Designing a minibinder against an Asp23 family protein

The surface covered by the binder is made up of a strand of the target, a neighbouring helix and the loops around them. The target is an Asp23 family protein from Microlunatus, and the binder has 84 residues.

Target sequence, possibly a single domain: MSATHAELRAATDDLRDRLAEATVAVDGVVRLEPTLRNALRRLQAGTTVLAGGQVARSAADGIELHRRVAVVDVVDVHVDLAVSPVRPASATARDVRAALTRVLRESGLEPGRLAVAVLSVER

Starting binder: SISFKDLFGEDDEDFNIIFEFDKDGNLIGVEIYDKDDEDKYLMKVYKDKDGNIKVKRNPRFAELDEETKKKIYEIALKILLEDQ

Here is the predicted structure of the unmutated complex.
Amino acid sequence: MSATHAELRAATDDLRDRLAEATVAVDGVVRLEPTLRNALRRLQAGTTVLAGGQVARSAADGIELHRRVAVVDVVDVHVDLAVSPVRPASATARDVRAALTRVLRESGLEPGRLAVAVLSVER
Amino acid sequence: SISFKDLFGEDDEDFNIIFEFDKDGNLIGVEIYDKDDEDKYLMKVYKDKDGNIKVKRNPRFAELDEETKKKIYEIALKILLEDQ
Repeated sequence: MSATHAELRAATDDLRDRLAEATVAVDGVVRLEPTLRNALRRLQAGTTVLAGGQVARSAADGIELHRRVAVVDVVDVHVDLAVSPVRPASATARDVRAALTRVLRESGLEPGRLAVAVLSVER
Repeated sequence: SISFKDLFGEDDEDFNIIFEFDKDGNLIGVEIYDKDDEDKYLMKVYKDKDGNIKVKRNPRFAELDEETKKKIYEIALKILLEDQ
């Protein structure tokens, strides 16, 4: 009878959708890259929680979230992007970072580590 | 996949690059991956909490030709330092 578990899942999905919307609106972003292989690459480096992280089959497949165990209001975000060649990838990555931070703070959360992976360049 | 030309207009090598930022928006890490081996980084350049620049290289980095190694190192360091 607990709605808490379903409510937390829905809130996480909503946040992921809002982060995705803000990311694709950034000048220079072509799309998010929904690659399961990149999620698995993250797991080799440590304790990334796959169950609470990237969902390869959603509209926001390119976004992985991790809430820190000890600090519940701090969220780490990893995004995988295809970017346009019209501007430097580093500039696009910085603007994505800013967009992610804005959405997190509008949601009452603080950014932890933000990782922006550029996997391809498309026109 | 992404090339150094697409980042800086140089070289035709294809690599994946990850930009890592801290909570304040500072760039604290740049990671370079070979497009053909998504499981292992080639090189990471990052700032530790004291601000010291650290470099980690996968042994596979040593197998790259000298020009490619130099460009990867220079590009990653330049990105990290210029953002400061």

At the outset, the binder's first strand pairs with the target's strand from L114 to V118, while binder residues F19 and F21 rest against the target helix that carries A89, S90, A93, R94 and R97. Structures and outcomes are all computed rather than measured, with each change judged by how a structure prediction model rates the interface. Every variant is built on the baseline, the best design up to that point, and compared with it.

1. Binder E20, on the first strand, forms a salt bridge with target R113. What happens with E20I? Predicted binding is stronger, and the variant becomes the baseline. I20 packs against target R113 and A115, binder E31 takes over the salt bridge, and binder I18 gains contact with target H78 and A115, although binder D83 loses its bridge to target R94. Isoleucine suits a strand, and it probably helps by covering nonpolar surface while another acid attends to the arginine.

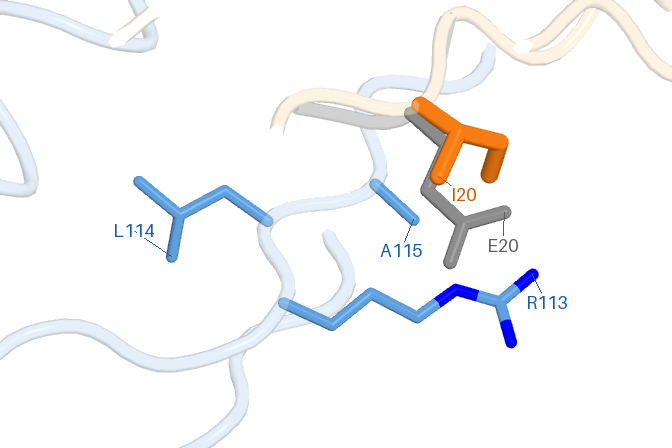
E20I beside target R113, L114 and A115, with the old side chain in gray, the new one in orange and target residues in blue. The close-ups each come from a single predicted structure, whose polar contacts are dashed; only those that persist from model to model count as bonds in the text.

2. On the same strand, binder I17 makes a backbone hydrogen bond with target V118, and I18 lies against target H78, A115 and A117. How do I17V and I18V fare together? The pair scores above the baseline and is carried forward. V17 keeps the backbone bond, and V18 retains A115 and A117 but not H78, while binder F19 stops packing against target V116. Smaller side chains that still favor a strand may let the paired strands settle, but neither change can be credited alone.

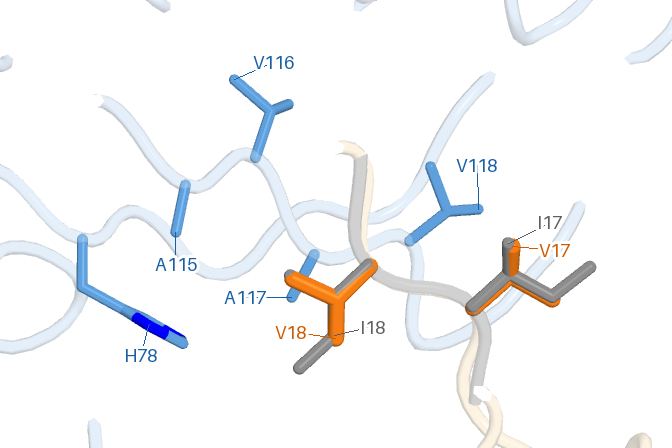
I17V and I18V with target H78, A115, V116, A117 and V118.

3. Binder E13 sits in a loop and has no lasting contact with the target. Does E13I make a difference? Predicted binding is essentially unchanged, so the baseline stays. I13 finds no partner either, which likely leaves its nonpolar surface unused. Elsewhere, binder K23 gains a backbone hydrogen bond to target G112, and binder F4 loses touch with target A89.

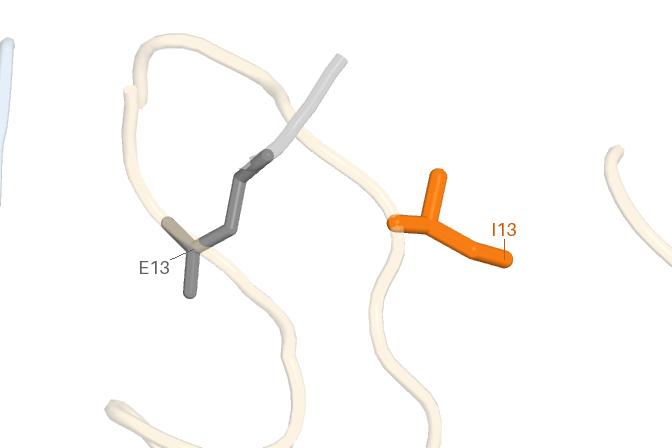
E13I, with the old binder laid onto the new pose and no target residue near enough to draw.

4. Binder E31, on the second strand, pairs with target R113, and the loop residue D83 again has a salt bridge to target R94, against which it also packs. What comes of E31M with D83E? Predicted binding is weaker, and both are dropped. E83 keeps the bridge without the packing, but M31 makes no consistent contact. Binder Y46 also loses its hydrogen bond to R113 and I20 leaves target A115, though the K23 backbone bond appears. Depriving R113 of polar partners is a plausible cause, but D83E may contribute.

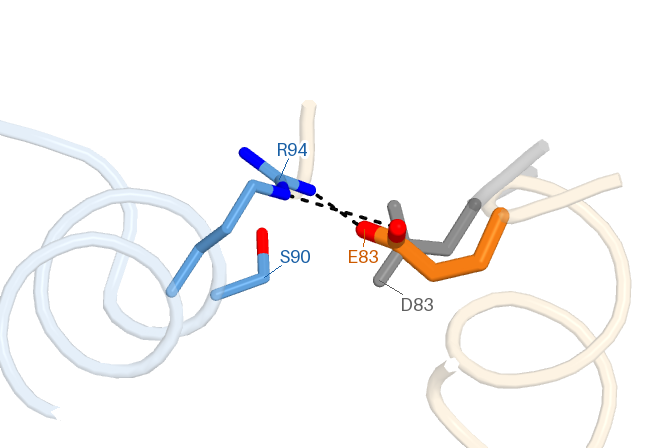
D83E with target S90 and R94.

5. Binder N16, on the first strand, rests against target L119, while D22, in the loop after that strand, grazes target G112. Where do N16P and D22M lead? The variant scores far below the baseline and is discarded. No reliable placement is predicted, so there are no new contacts to read. Proline lacks a backbone NH and could distort the pairing strand, while losing the aspartate could unsettle the loop. Either might be responsible.

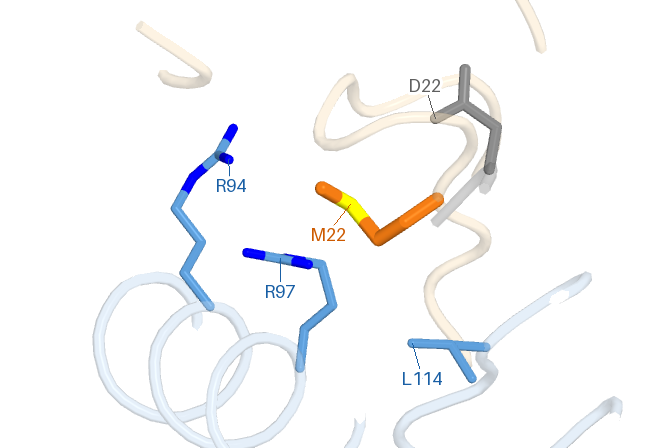
D22M with target R94, R97 and L114, the variant laid onto the earlier design's pose.

6. In the binder's N-terminal loop, F4 packs against target A89, V118 and V121, and K5 only brushes target R123. What is the effect of F4D with K5N? This variant scores above the baseline and replaces it. D4 lies against target P88, A89 and S90, hydrogen bonding to the backbone of A89 and S90 and to the S90 side chain. N5 bonds to the backbone of target R87 and A89 and packs against P88 and V121. Binder I79 now reaches S90, and the K23 bond to target G112 is present. The first turn of a helix exposes NH groups and favors nearby negative charge, so the pair probably helps by capping the target's helix.

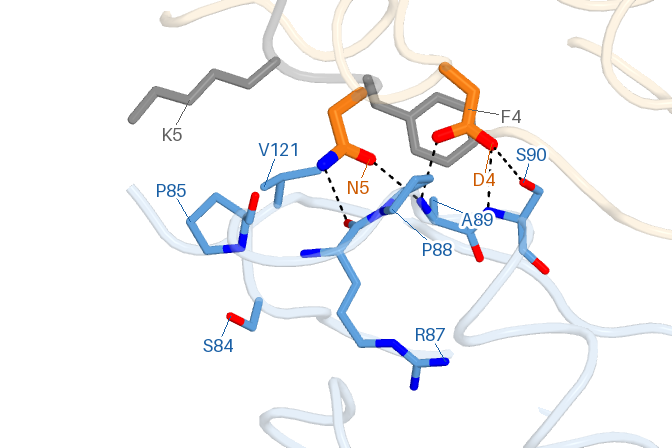
F4D and K5N with target S84, P85, R87, P88, A89, S90 and V121, the old binder laid onto the new pose.

7. Binder E31 forms its salt bridge with target R113, and E82, in the C-terminal loop, has only glancing contact with target R94. How does E31D with E82R compare? It scores below the baseline and is not kept. D31 hardly reaches R113, and R82 hydrogen bonds to target S90, which binder I79 no longer touches. Aspartate keeps the charge but appears too short for the bridge. That fits the methionine result, although a positive charge placed near R94 could also hurt.

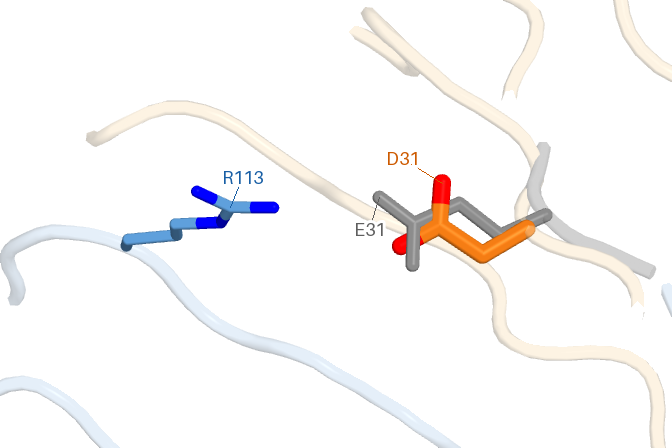
E31D with target R113.

8. Binder E13 still has no regular partner on the target. What about E13N? The score is about level, and the baseline stands. N13 makes no lasting contact. With acidic, nonpolar and neutral polar side chains performing alike, this loop position seems to lie outside the interface.

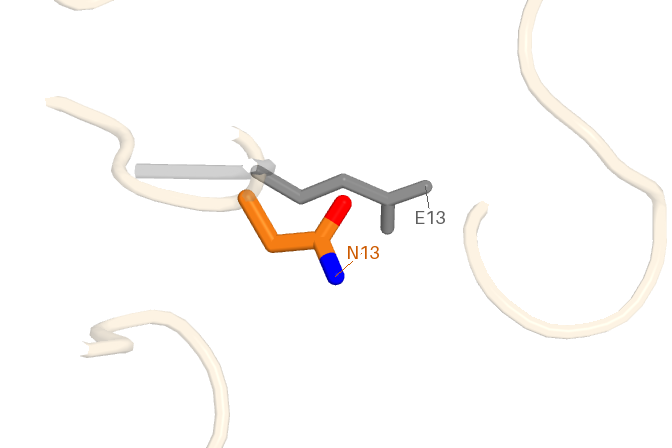
E13N, with no target residue close enough to be shown.

9. Binder R60, in the first helix, makes no persistent contact with the target. Does R60K alter the prediction? Hardly at all, and the change is left out. K60 also stays clear of the target, so exchanging one positive side chain for another presumably affects little.

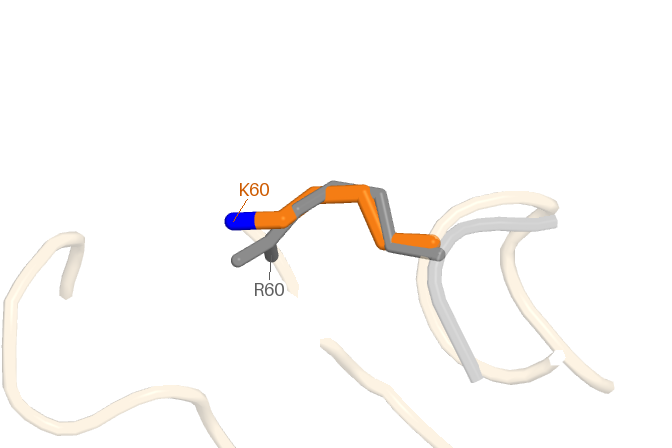
R60K, with no target residue within drawing range.

10. Binder N16 lies against target L119, and the loop residue E38 now just skims target R37. What follows from N16M with E38P? Predicted binding stays about the same, and neither is adopted. M16 packs against L119 as the asparagine did, while P38 has no stable contact. Unless the effects cancel, a greasier side chain adds little at position 16.

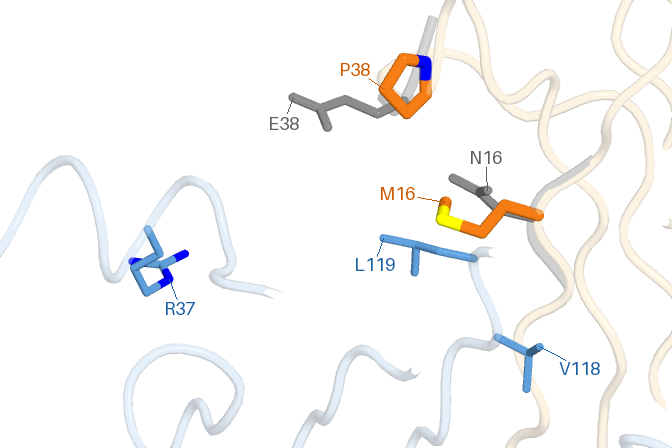
N16M and E38P with target R37, V118 and L119.

11. Binder F19 packs against target A89, S90, A93 and V118, and its backbone hydrogen bonds to V116. What does F19K do? Predicted binding is far weaker, and the baseline is retained. The binder can no longer be placed with confidence. The ring occupies a largely nonpolar patch between the target's helix and strand, where lysine would probably pack poorly and bury an unpaired charge.

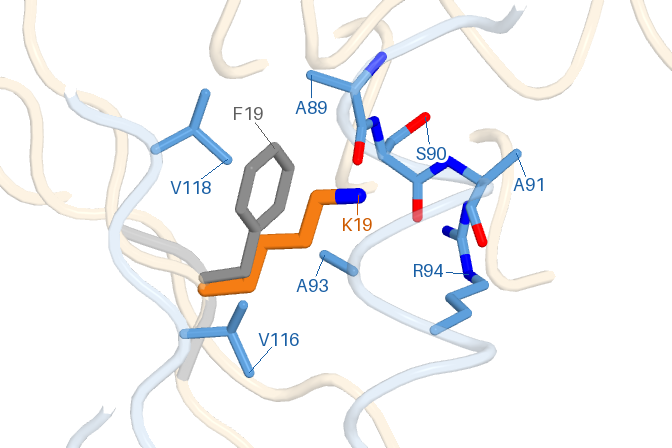
F19K with target A89, S90, A91, A93, R94, V116 and V118, the variant laid onto the earlier design's pose.

12. Binder D4 hydrogen bonds to target A89 and S90 at the start of their helix, and E38 grazes target R37. How does D4V with E38P turn out? The variant falls below the baseline and is set aside. Neither new residue holds a contact. Binder N5 loses its bond to the A89 backbone, and binder F8 comes away from target V118 and S120. Valine's side chain cannot accept hydrogen bonds, so loss of the cap likely loosens the whole N-terminal loop.

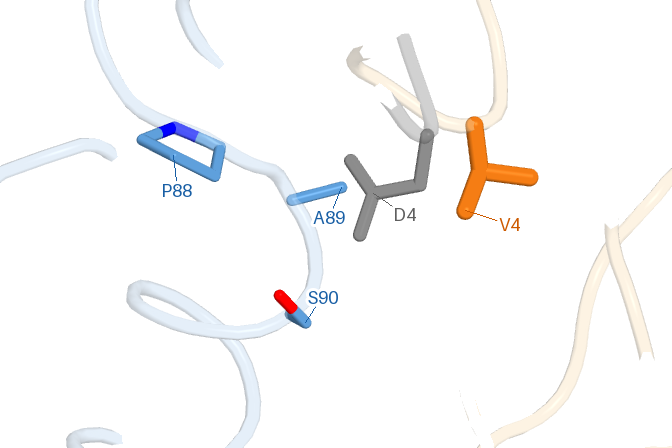
D4V with target P88, A89 and S90.

13. Binder F21 packs against target A93, R94, R97 and V116 and makes a backbone hydrogen bond with L114, while E38 lightly touches target R37. What results from F21W with E38P? Predicted binding is much weaker, so neither is kept. W21 meets the same target residues, and P38 meets none consistently. Binder D4 loses its packing on target S90, and N5 its bond to R87 and packing on P88. The larger ring may nudge the binder out of position, but the contacts do not fully explain so large a drop.

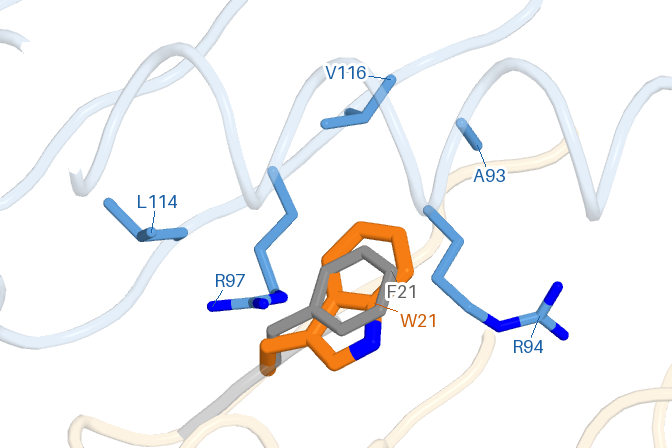
F21W with target A93, R94, R97, L114 and V116.

14. Binder G29, on the second strand, has no sustained contact with the target. Does G29A matter? The variant scores about even with the baseline, which remains in place. A29 does not engage the target either. Binder N5 slips off target P88 and I20 off A115, apparently at little cost.

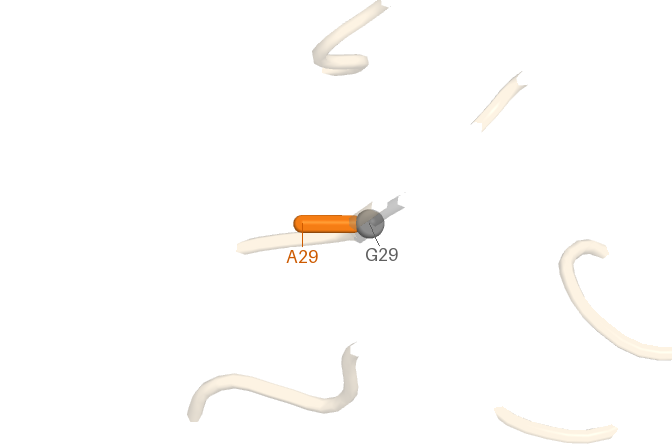
G29A, with no target residue near enough to appear.

15. Binder E38 makes only marginal contact with target R37. What does E38P do by itself? Predicted binding barely moves, and the baseline is unchanged. P38 loses that faint contact, which seems dispensable. This points to D4V and F21W as the likely causes of the losses in variants 12 and 13.

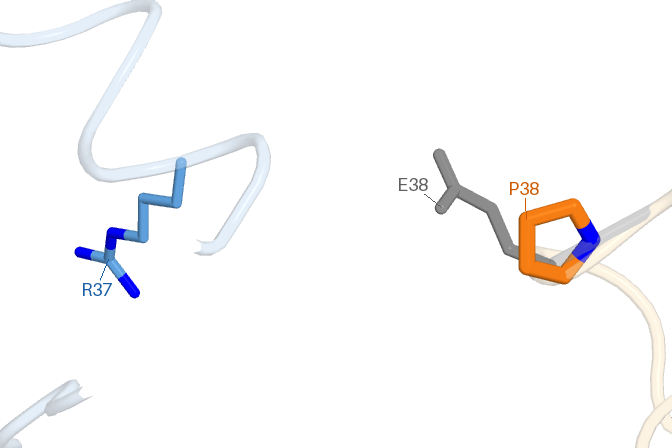
E38P with target R37.

16. Binder N5 bonds to the backbone of target R87 and A89, and F19 sits among target A89, S90, A93 and V118. What happens with N5V and F19Q? The pair scores far below the baseline and is dropped. The prediction gives no dependable arrangement of the complex. Glutamine, like lysine, puts a polar group where the ring was, suggesting that this site needs nonpolar bulk even when charge is not at issue. Valine also removes the amide at position 5, so the loss cannot be assigned to one change.

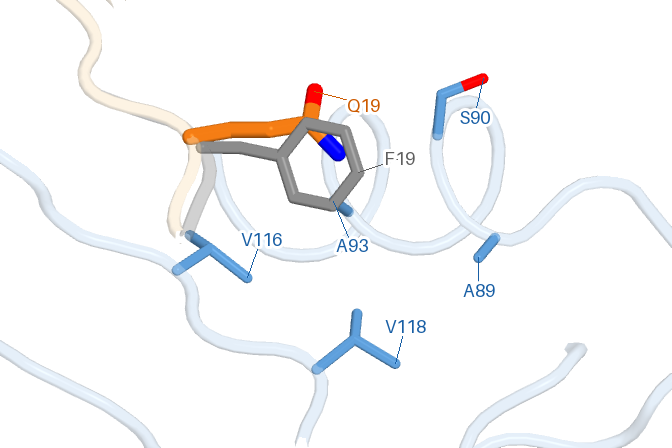
F19Q with target A89, S90, A93, V116 and V118.

The best design is variant 6, which carries F4D, K5N, I17V, I18V and E20I. It scores far above the starting binder, and its interface is predicted with confidence.

Final binder: SISDNDLFGEDDEDFNVVFIFDKDGNLIGVEIYDKDDEDKYLMKVYKDKDGNIKVKRNPRFAELDEETKKKIYEIALKILLEDQ

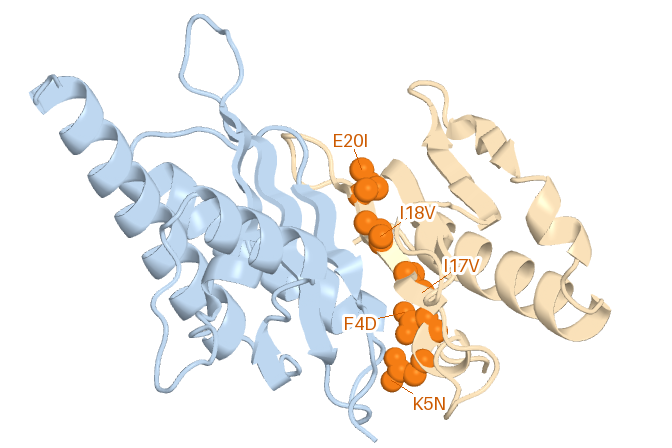
The whole final complex, with the target in pale blue, the binder in pale orange and side chains that differ from the start as orange spheres.

For this target, the predictions favor a binder strand that pairs through the backbones of positions 17, 19 and 21 with target V118, V116 and L114. They favor phenylalanine at binder positions 19 and 21, between the target's helix and strand, valines at 17 and 18 (tested only together), and isoleucine at 20 against target R113 and A115. Around this core, they favor aspartate at binder position 4 and asparagine at 5 to cap the target helix at A89 and S90, and glutamate at 31, long enough to reach R113.

The predictions argue against a charged or polar residue at binder position 19, tryptophan at 21 and valine at 4. With less certainty, because other changes came with them, they also disfavor proline at 16 and a shorter or uncharged side chain at 31. Binder positions 13, 29, 38 and 60 tolerate the changes tried but offer no predicted gain.